# Mutating a minibinder against a Pseudoalteromonas LprI-domain protein

A binder at this site must cover aromatic and aliphatic side chains while accommodating the charged groups and exposed backbone around them. The target is a lysozyme inhibitor LprI N-terminal domain-containing protein from Pseudoalteromonas, and the binder has 80 residues. All structures and outcomes here are computed, and none has been tested experimentally.

Target sequence: MTKFFRLLFCAGLPLITLSTHAYELRECKPIQSNSPAEARQFIKCLDSNIETLDRERTIWIKKLVMDMEELEQDTGNTQLLPIIRRSLKHQDNYIEDSCRWRYLHKMPNSTKAAVAYKECKIRLYTRHIEDLKLSY

Starting binder: SSAARRRALRRAVDRFLDELESGGPAALEAFRSRPPEESQRRLARFLASRGFPDVDLSGVDFSLFKDRKFIVAALADLVN

Computed backbone of the complex, before any changes:
């Protein structure tokens, strides 16, 4: 009884942590009319997806940094982590600039601009998460 | 006319931004950096008081413009 419960407890911890990082994006209903309310709901749905992706991206960035801090501790290689941190900053700048020009290109249609910006963010955040998940 | 309405809206937006900048350049940056819906509501309230209650600011993100000149130009074109 006691030995079985201790083994089950230890085996359960990793599985619970992994399941809390699963994410799912909402399917956003496309704008079908000139309704400002419909446009606001679509934009709100895109924002919800961006928030989900930002959380997921943050989790994978933290994993990368923690793994490389451990490698630095184990090997004494102090070059690796600064390069990784700089790469992450460049990725943020690339995503922001890449989506900002798509926003400005659609102005003065502010609804189309917001949609273009947010769909760009969703696309590029998804791509970055896929890259972060690659084994190293 | 449509042109006269656009010019009047431009002047109202300019006045709003002048009132912000009377508190210094940090006040404009603070406004631009707030969540877009919050900044939209604040400007929408001002515009309503100036005779523009129906301007739809949905999708406007003030942080994405270089400076106030581009904000004024873009917002003046929101009216049809």
């Amino acid at each position: 009884m006691t030995k079985f419960f201790r083994l089950l407890f230890c085996a359960g911890l990793p599985l619970i942590t992994l399941s809390t990082h699963a994410y799912e994006l909402r399917e956003c209903k496309p704008i079908q009319s000139n309704s400002p309310a419909e446009a606001r709901q679509f934009i709100k749905c895109l924002d919800s997806n961006i928030e989900t992706l930002d959380r997921e991206r943050t989790i994978w960035i933290k994993k990368l940094v923690m793994d490389m801090e451990e490698l630095e501790q184990d090997t004494g290689n102090t070059q690796l982590l600064p390069i990784i941190r700089r790469s992450l900053k460049h990725q943020d700048n690339y995503i922001e600039d890449s989506c900002r020009w798509r926003y400005l290109h659609k102005m003065p249609n502010s609804t189309k601009a917001a949609v273009a910006y947010k769909e760009c963010k969703i696309r590029l955040y998804t791509r970055h998460i896929e890259d972060l998940k690659l084994s190293y | 006319s449509s042109a006269a309405r656009r010019r009047a809206l431009r002047r109202a937006v300019d006045r709003f931004l002048d009132e912000l900048e009377s508190g210094g350049p940090a006040a404009l940056e603070a406004f631009r950096s707030r969540p877009p819906e919050e900044s939209q509501r604040r400007l929408a309230r001002f515009l309503a008081s100036r005779g523009f209650p129906d301007v739809d600011l949905s999708g406007v993100d003030f942080s994405l413009f270089k400076d106030r000149k581009f904000i004024v130009a873009a917002l003046a074109d929101l009216v049809n």

Each round is compared with the parent sequence, the best design up to that point. Mutations are always in the binder.

## Round 1: A73T/A74N/L78K

In the binder's fourth helix, A73 has no steady contact and A74 grazes target M107 and P108. Loop residue L78 brushes target P108 and S110. The variant ranks better and becomes the parent sequence. T73 remains unengaged, N74 packs against M107 and P108, and K78 hydrogen-bonds to S110. A closer hold on this target loop probably helps, although no single mutation can be credited.

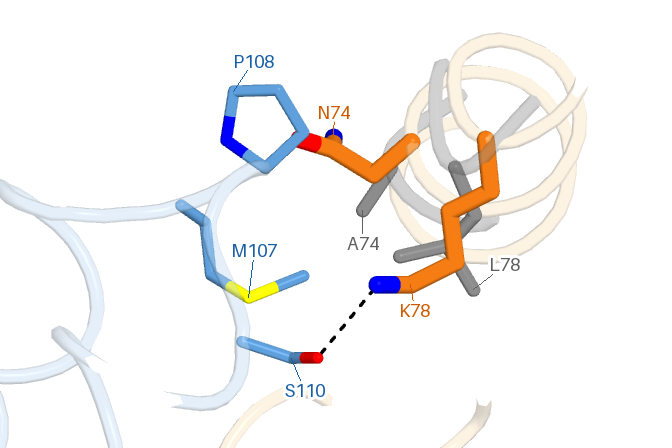
A74N and L78K beside target M107, P108 and S110, with old side chains gray, new ones orange and target residues blue, as in all close-ups. The close-ups each come from a single predicted structure, whose polar contacts are dashed; the text goes by what most predictions agree on, which may be fewer bonds.

## Round 2: L64P/D77T

Loop residue L64 lies against target Y103 and Y117, and helical D77 against target P108. The pair ranks far worse. No reliable binding mode emerges; proline may distort the loop while offering the tyrosines less surface.

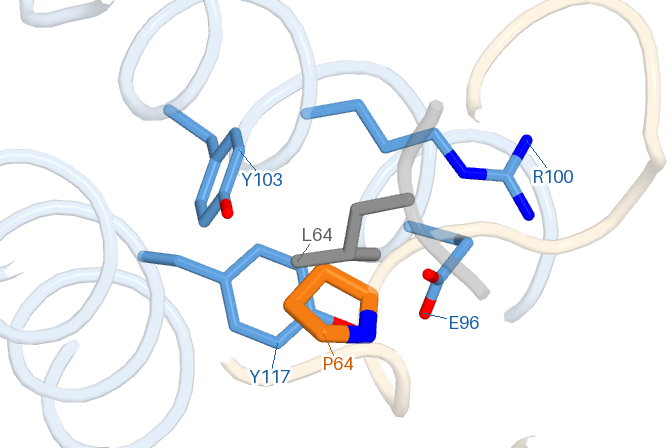
L64P with target E96, R100, Y103 and Y117.

## Round 3: V60P/D77W

V60, in the same loop, lightly touches target Y103 and S110, while D77 rests on target P108. Predicted binding is much weaker, and the model cannot place the binder confidently. Proline might disturb the hydrogen bonds that the flanking binder residues G59 and D61 make through backbone to Y103, or tryptophan might crowd P108.

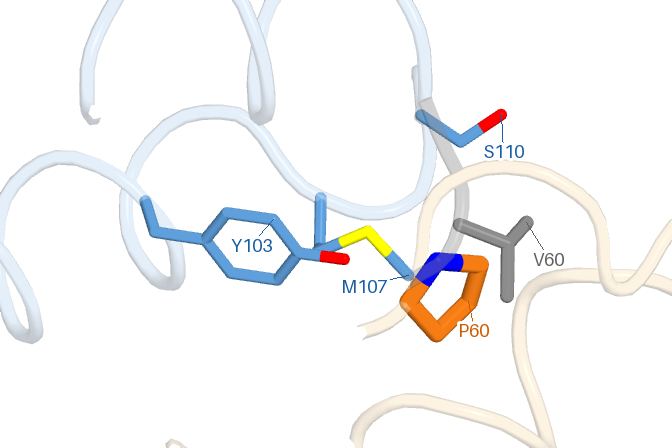
V60P with target Y103, M107 and S110.

## Round 4: L64V/N74Q

L64 covers target Y103 and Y117, and N74 meets target M107 and P108. Shortening the first and lengthening the second ranks worse. The docking is uncertain, so it is only an inference that these conservative changes spoil a close fit.

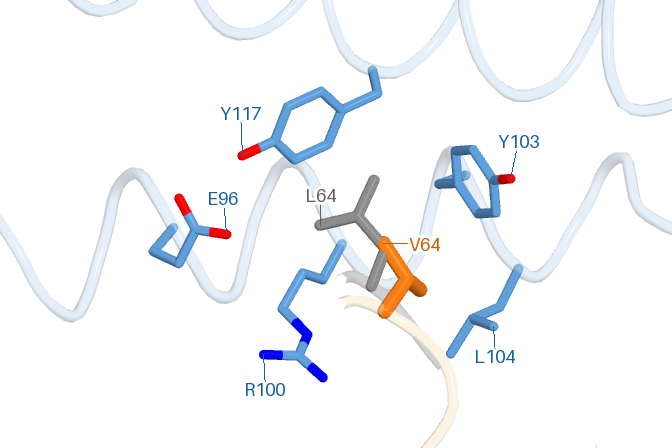
L64V with target R100, Y103, L104 and Y117.

## Round 5: D61N/N74R/D77N

D61 packs on target Y103 and shares a backbone hydrogen bond with it; N74 contacts target M107 and P108, and D77 contacts P108. This variant is predicted to bind more weakly. N61 keeps the hydrogen bond but not the packing, R74 retains only M107, and N77 still meets P108. The reduced packing or the added positive charge could be responsible.

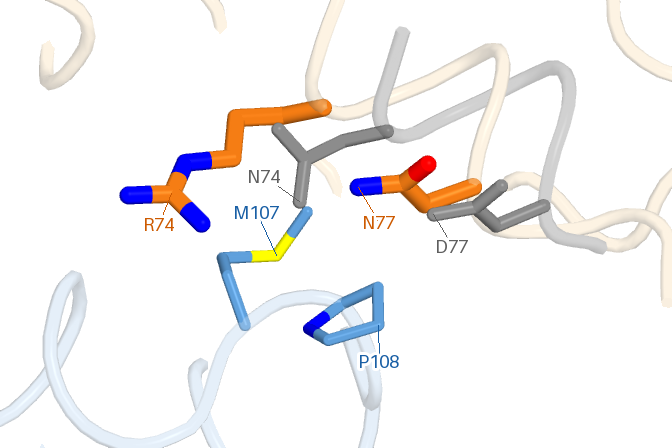
N74R and D77N with target M107 and P108.

## Round 6: D56L/L57V

At the start of the binding loop, D56 packs against target P36 and L57 skims target S110. The result ranks far worse, with no dependable placement. Aspartate often stabilizes turns, so its loss might reshape the loop, but no contacts are available to test this.

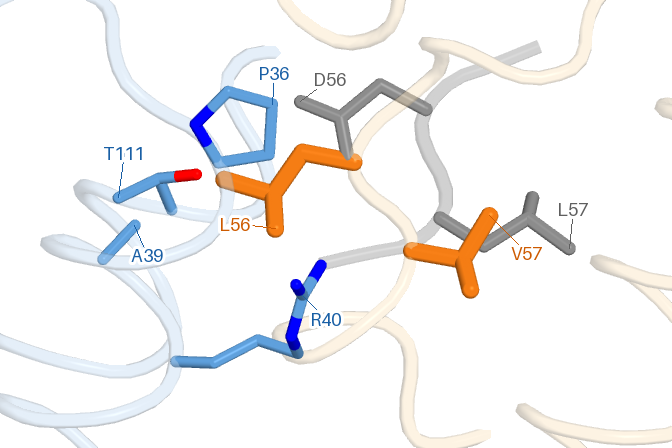
D56L and L57V with target P36, A39, R40 and T111.

## Round 7: S58E/L64S/F70W

Loop residue S58 has a backbone hydrogen bond with target S110, L64 covers target Y103 and Y117, and helical F70 lies on target L104 and M107. Together the mutations rank far worse. The binding mode is unresolved. Serine removes hydrophobic surface and tryptophan adds bulk, either of which could unsettle the central packing.

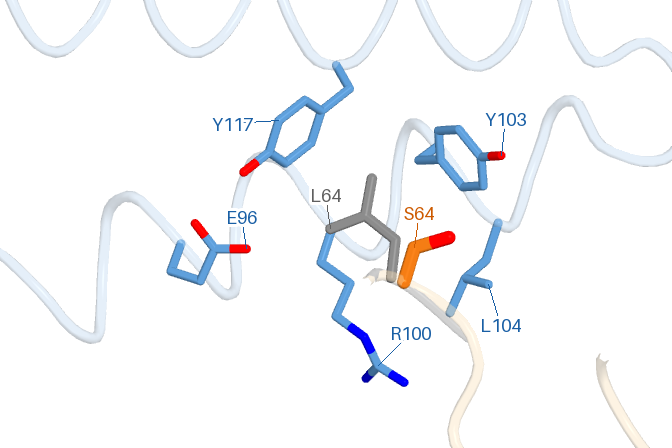
L64S, overlaid on the parent's pose, with target R100, Y103, L104 and Y117.

## Round 8: L64Y/F65W

Neighboring L64 and F65 share target Y103, with L64 also reaching target Y117 and F65 target M107. The enlarged pair is predicted to bind much more weakly. No trustworthy complex results, perhaps because two bigger rings are hard to accommodate together.

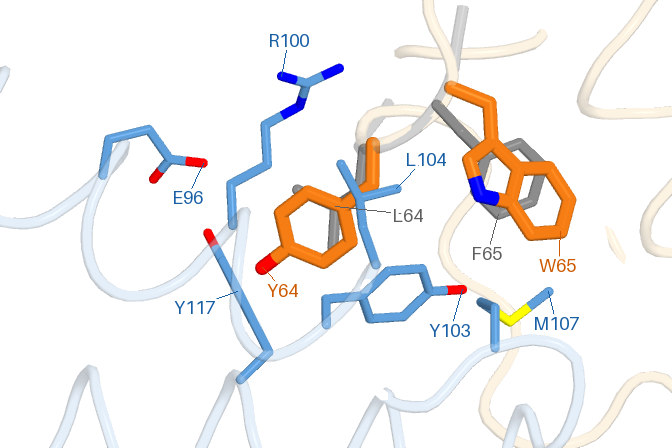
L64Y and F65W, overlaid on the parent's pose, with target Y103, L104, M107 and Y117.

## Round 9: F65M/K78I

F65 sits against target Y103 and M107, and K78 hydrogen-bonds to target S110. This design ranks far better and is the new parent sequence. M65 packs on Y103 and I78 on S110. The binder's tail also engages: V79 forms a backbone-to-backbone hydrogen bond with target P108, and N80 bonds to S110 and its backbone. Flexible methionine may ease the fit while isoleucine seats the tail, but their contributions are not separated.

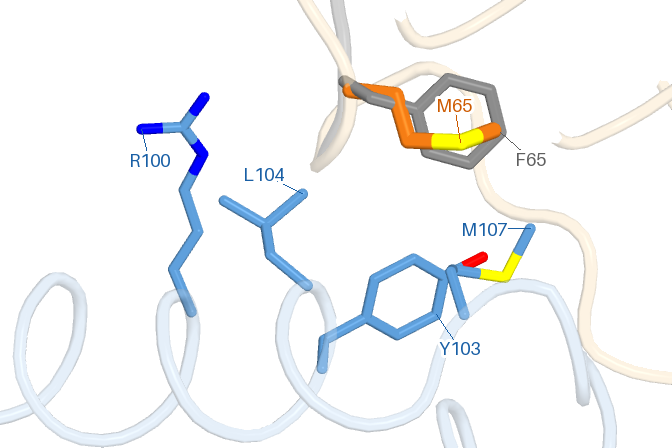
F65M with target R100, Y103, L104 and M107.

## Round 10: E37K/I78H

E37, in the binder's third helix, lies near the like-charged target D47, and I78 packs on target S110. The variant ranks far worse. K37 finds no stable partner. H78 still packs on S110 and hydrogen-bonds to it and to the target P108 backbone, but binder V79 and N80 lose their bonds to target backbone. Histidine's new bonds may come at the tail's expense.

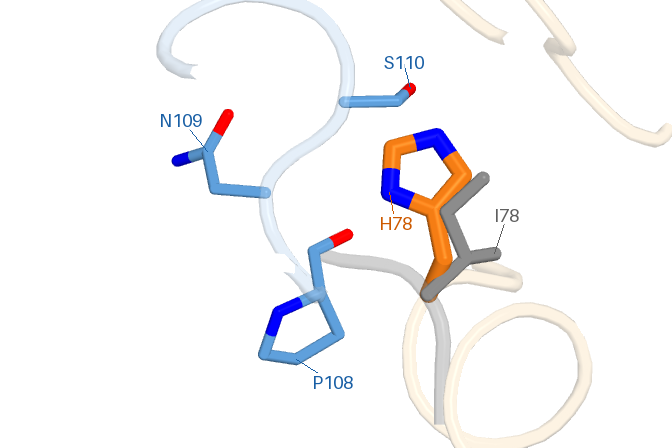
I78H with target P108, N109 and S110.

## Round 11: K66W/N74V

Loop residue K66 only grazes target R100, whereas N74 packs on target M107 and P108. Predicted binding weakens greatly. W66 gains nothing and V74 keeps only M107. The binder shifts, losing I78's packing on target S110 and the backbone hydrogen bonds from S58 to target T111 and L64 to R100. The cost appears to be spread across the interface.

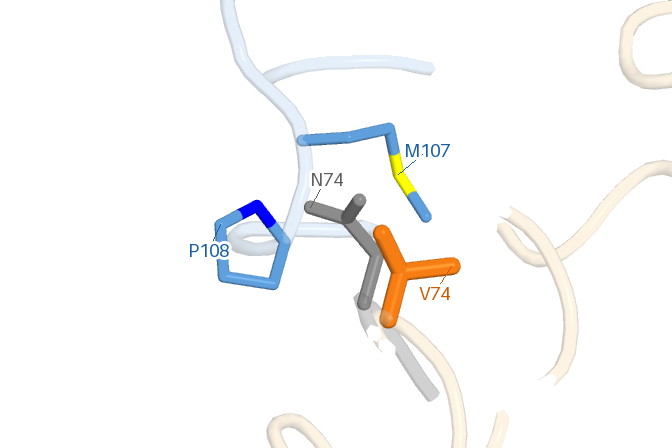
N74V with target M107 and P108.

## Round 12: G59A/L64F/K66E

G59 has a backbone hydrogen bond with target Y103. L64 now packs on target R100, Y103 and Y117 and bonds through backbone to R100, which K66 brushes. The combination ranks far worse and yields no credible pose. The loop may need glycine's conformational freedom, though the cause remains open.

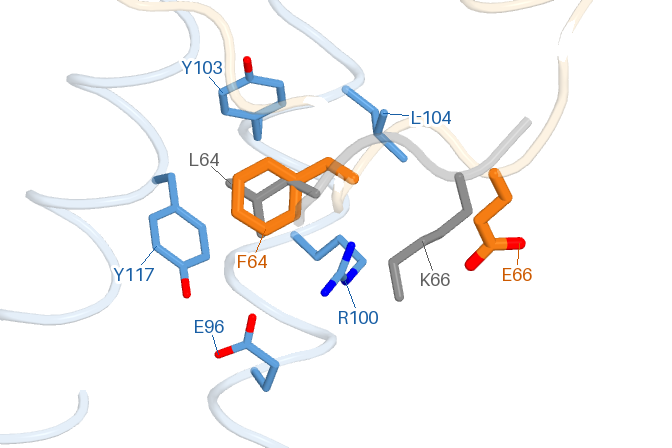
L64F and K66E with target E96, R100, Y103 and Y117.

## Round 13: T73A/N74A

T73 has no steady partner, while N74 lies against target M107 and P108. Restoring both alanines ranks far worse. A74 scarcely reaches either residue, and binder I78, V79 and N80 lose interactions with target P108 and S110. Asparagine's packing plausibly supports the tail, although an indirect role for threonine is possible.

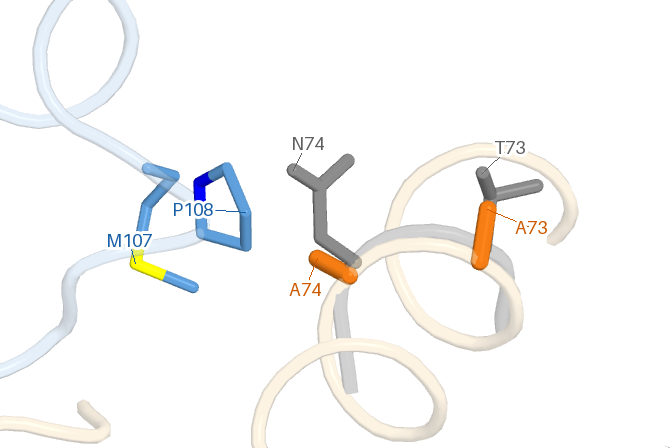
T73A and N74A with target M107 and P108.

## Round 14: E37D/L57I/K66E

E37 is close to target D47, L57 skims target S110, and K66 grazes target R100. The variant is predicted to bind more weakly. Yet D37 no longer sits by D47, I57 keeps the light contact, E66 forms a salt bridge with R100, and binder V79 gains packing on target P108 and N109. These contacts do not explain the decline.

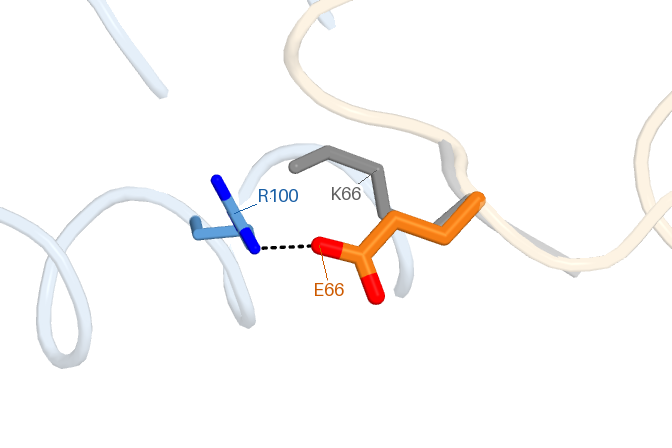
K66E with target R100.

## Round 15: L64F/F70W

L64 lies among target R100, Y103 and Y117, and F70 on target L104 and M107. The larger side chains rank far worse. F64 preserves leucine's contacts, but W70 loses M107. Although binder I78 picks up M107, S58 loses its bond to target T111, M65 leaves Y103 and N74 leaves target P108. The extra bulk probably displaces neighboring contacts.

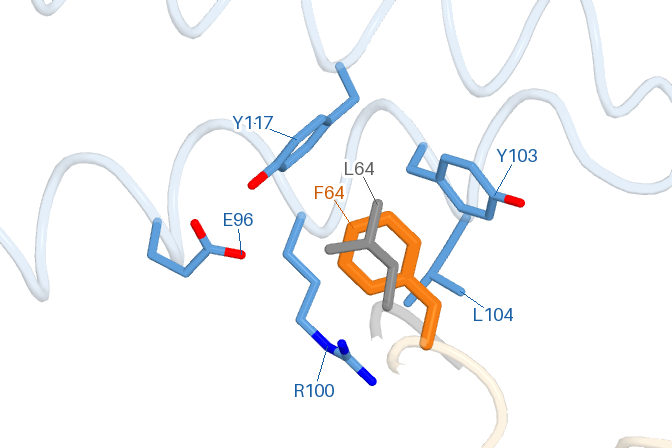
L64F with target R100, Y103, L104 and Y117.

## Round 16: N74A/V79P

N74 packs on target M107 and P108, and the V79 backbone bonds to that of P108. This pair ranks worse. A74 makes only glancing contact, and P79, lacking an amide hydrogen to donate, packs on target N109 instead. Binder I78 and N80 lose interactions with target S110, again suggesting a loosened tail.

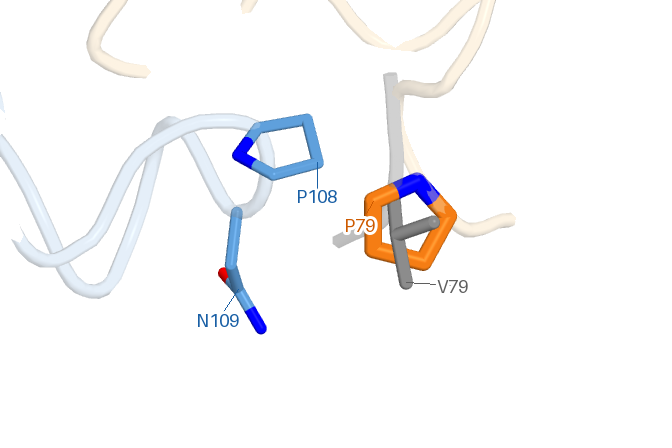
V79P with target P108 and N109.

## Round 17: L64Q/F70H/V79I

L64 contacts target R100, Y103 and Y117, F70 covers target L104 and M107, and V79 bonds to the target P108 backbone. Much weaker binding is predicted, with no settled pose. Glutamine and histidine likely make poor partners for this largely nonpolar patch.

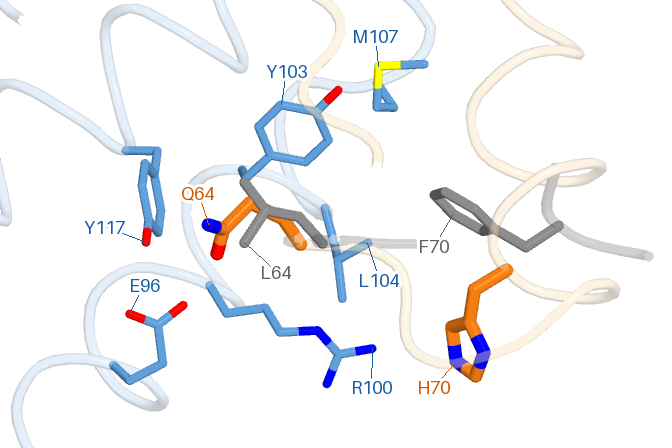
L64Q and F70H, overlaid on the parent's pose, with target Y103, L104, M107 and Y117.

## Round 18: D56M/G59Y/D77V

D56 rests on target P36, G59 bonds through backbone to target Y103, and D77 packs on target P108. The variant ranks far worse. M56 disengages, V77 keeps P108, and Y59 retains the bond while packing on target I43, S110, T111 and A114. Binder M65 gains target M107, but S58 and V79 lose their backbone bonds and I78 its packing. The tyrosine may wedge the surfaces apart.

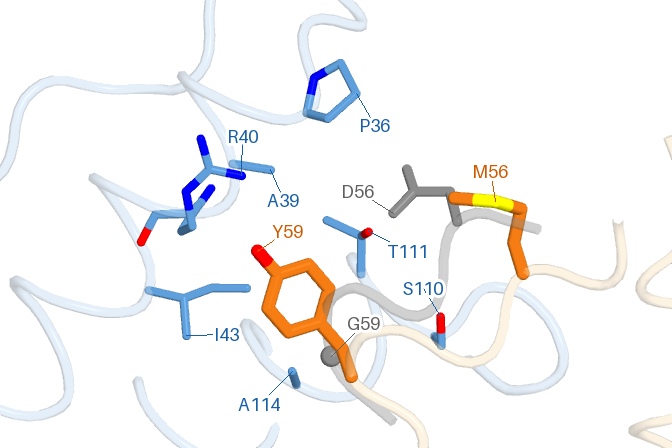
G59Y and D56M with target P36, I43, S110, T111 and A114.

## What the predictions favor

The best design comes from round 9 and carries A73T/F65M/A74N/L78I relative to the start. It ranks far better than the starting binder, and its interface is predicted with confidence.

Final binder: SSAARRRALRRAVDRFLDELESGGPAALEAFRSRPPEESQRRLARFLASRGFPDVDLSGVDFSLMKDRKFIVTNLADIVN

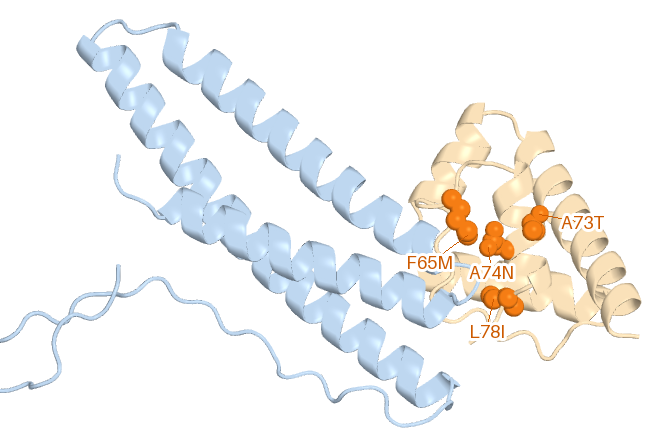
The final complex, with the target pale blue, the binder pale orange and the side chains that differ from the start as orange spheres.

The predictions favor moderately sized hydrophobic side chains on the target's helical face: binder L64 against R100, Y103 and Y117, M65 against Y103, and F70 against L104 and M107. Beside them, binder S58, G59 and D61 make backbone hydrogen bonds with target Y103, S110 and T111, while D56 meets target P36.

At target M107 to T111, the preferred arrangement combines packing by binder N74, D77 and I78 with hydrogen bonds from the V79 backbone and N80. A compact amide at 74 and a branched hydrophobe at 78 appear to support this tail.

Variants that replace L64, F70 or N74, add a side chain at G59, or put proline in the binding loop or tail all rank worse, though each carries other mutations too. The predictions argue against adding bulk, or gaining a local contact, at the cost of the backbone hydrogen bonds.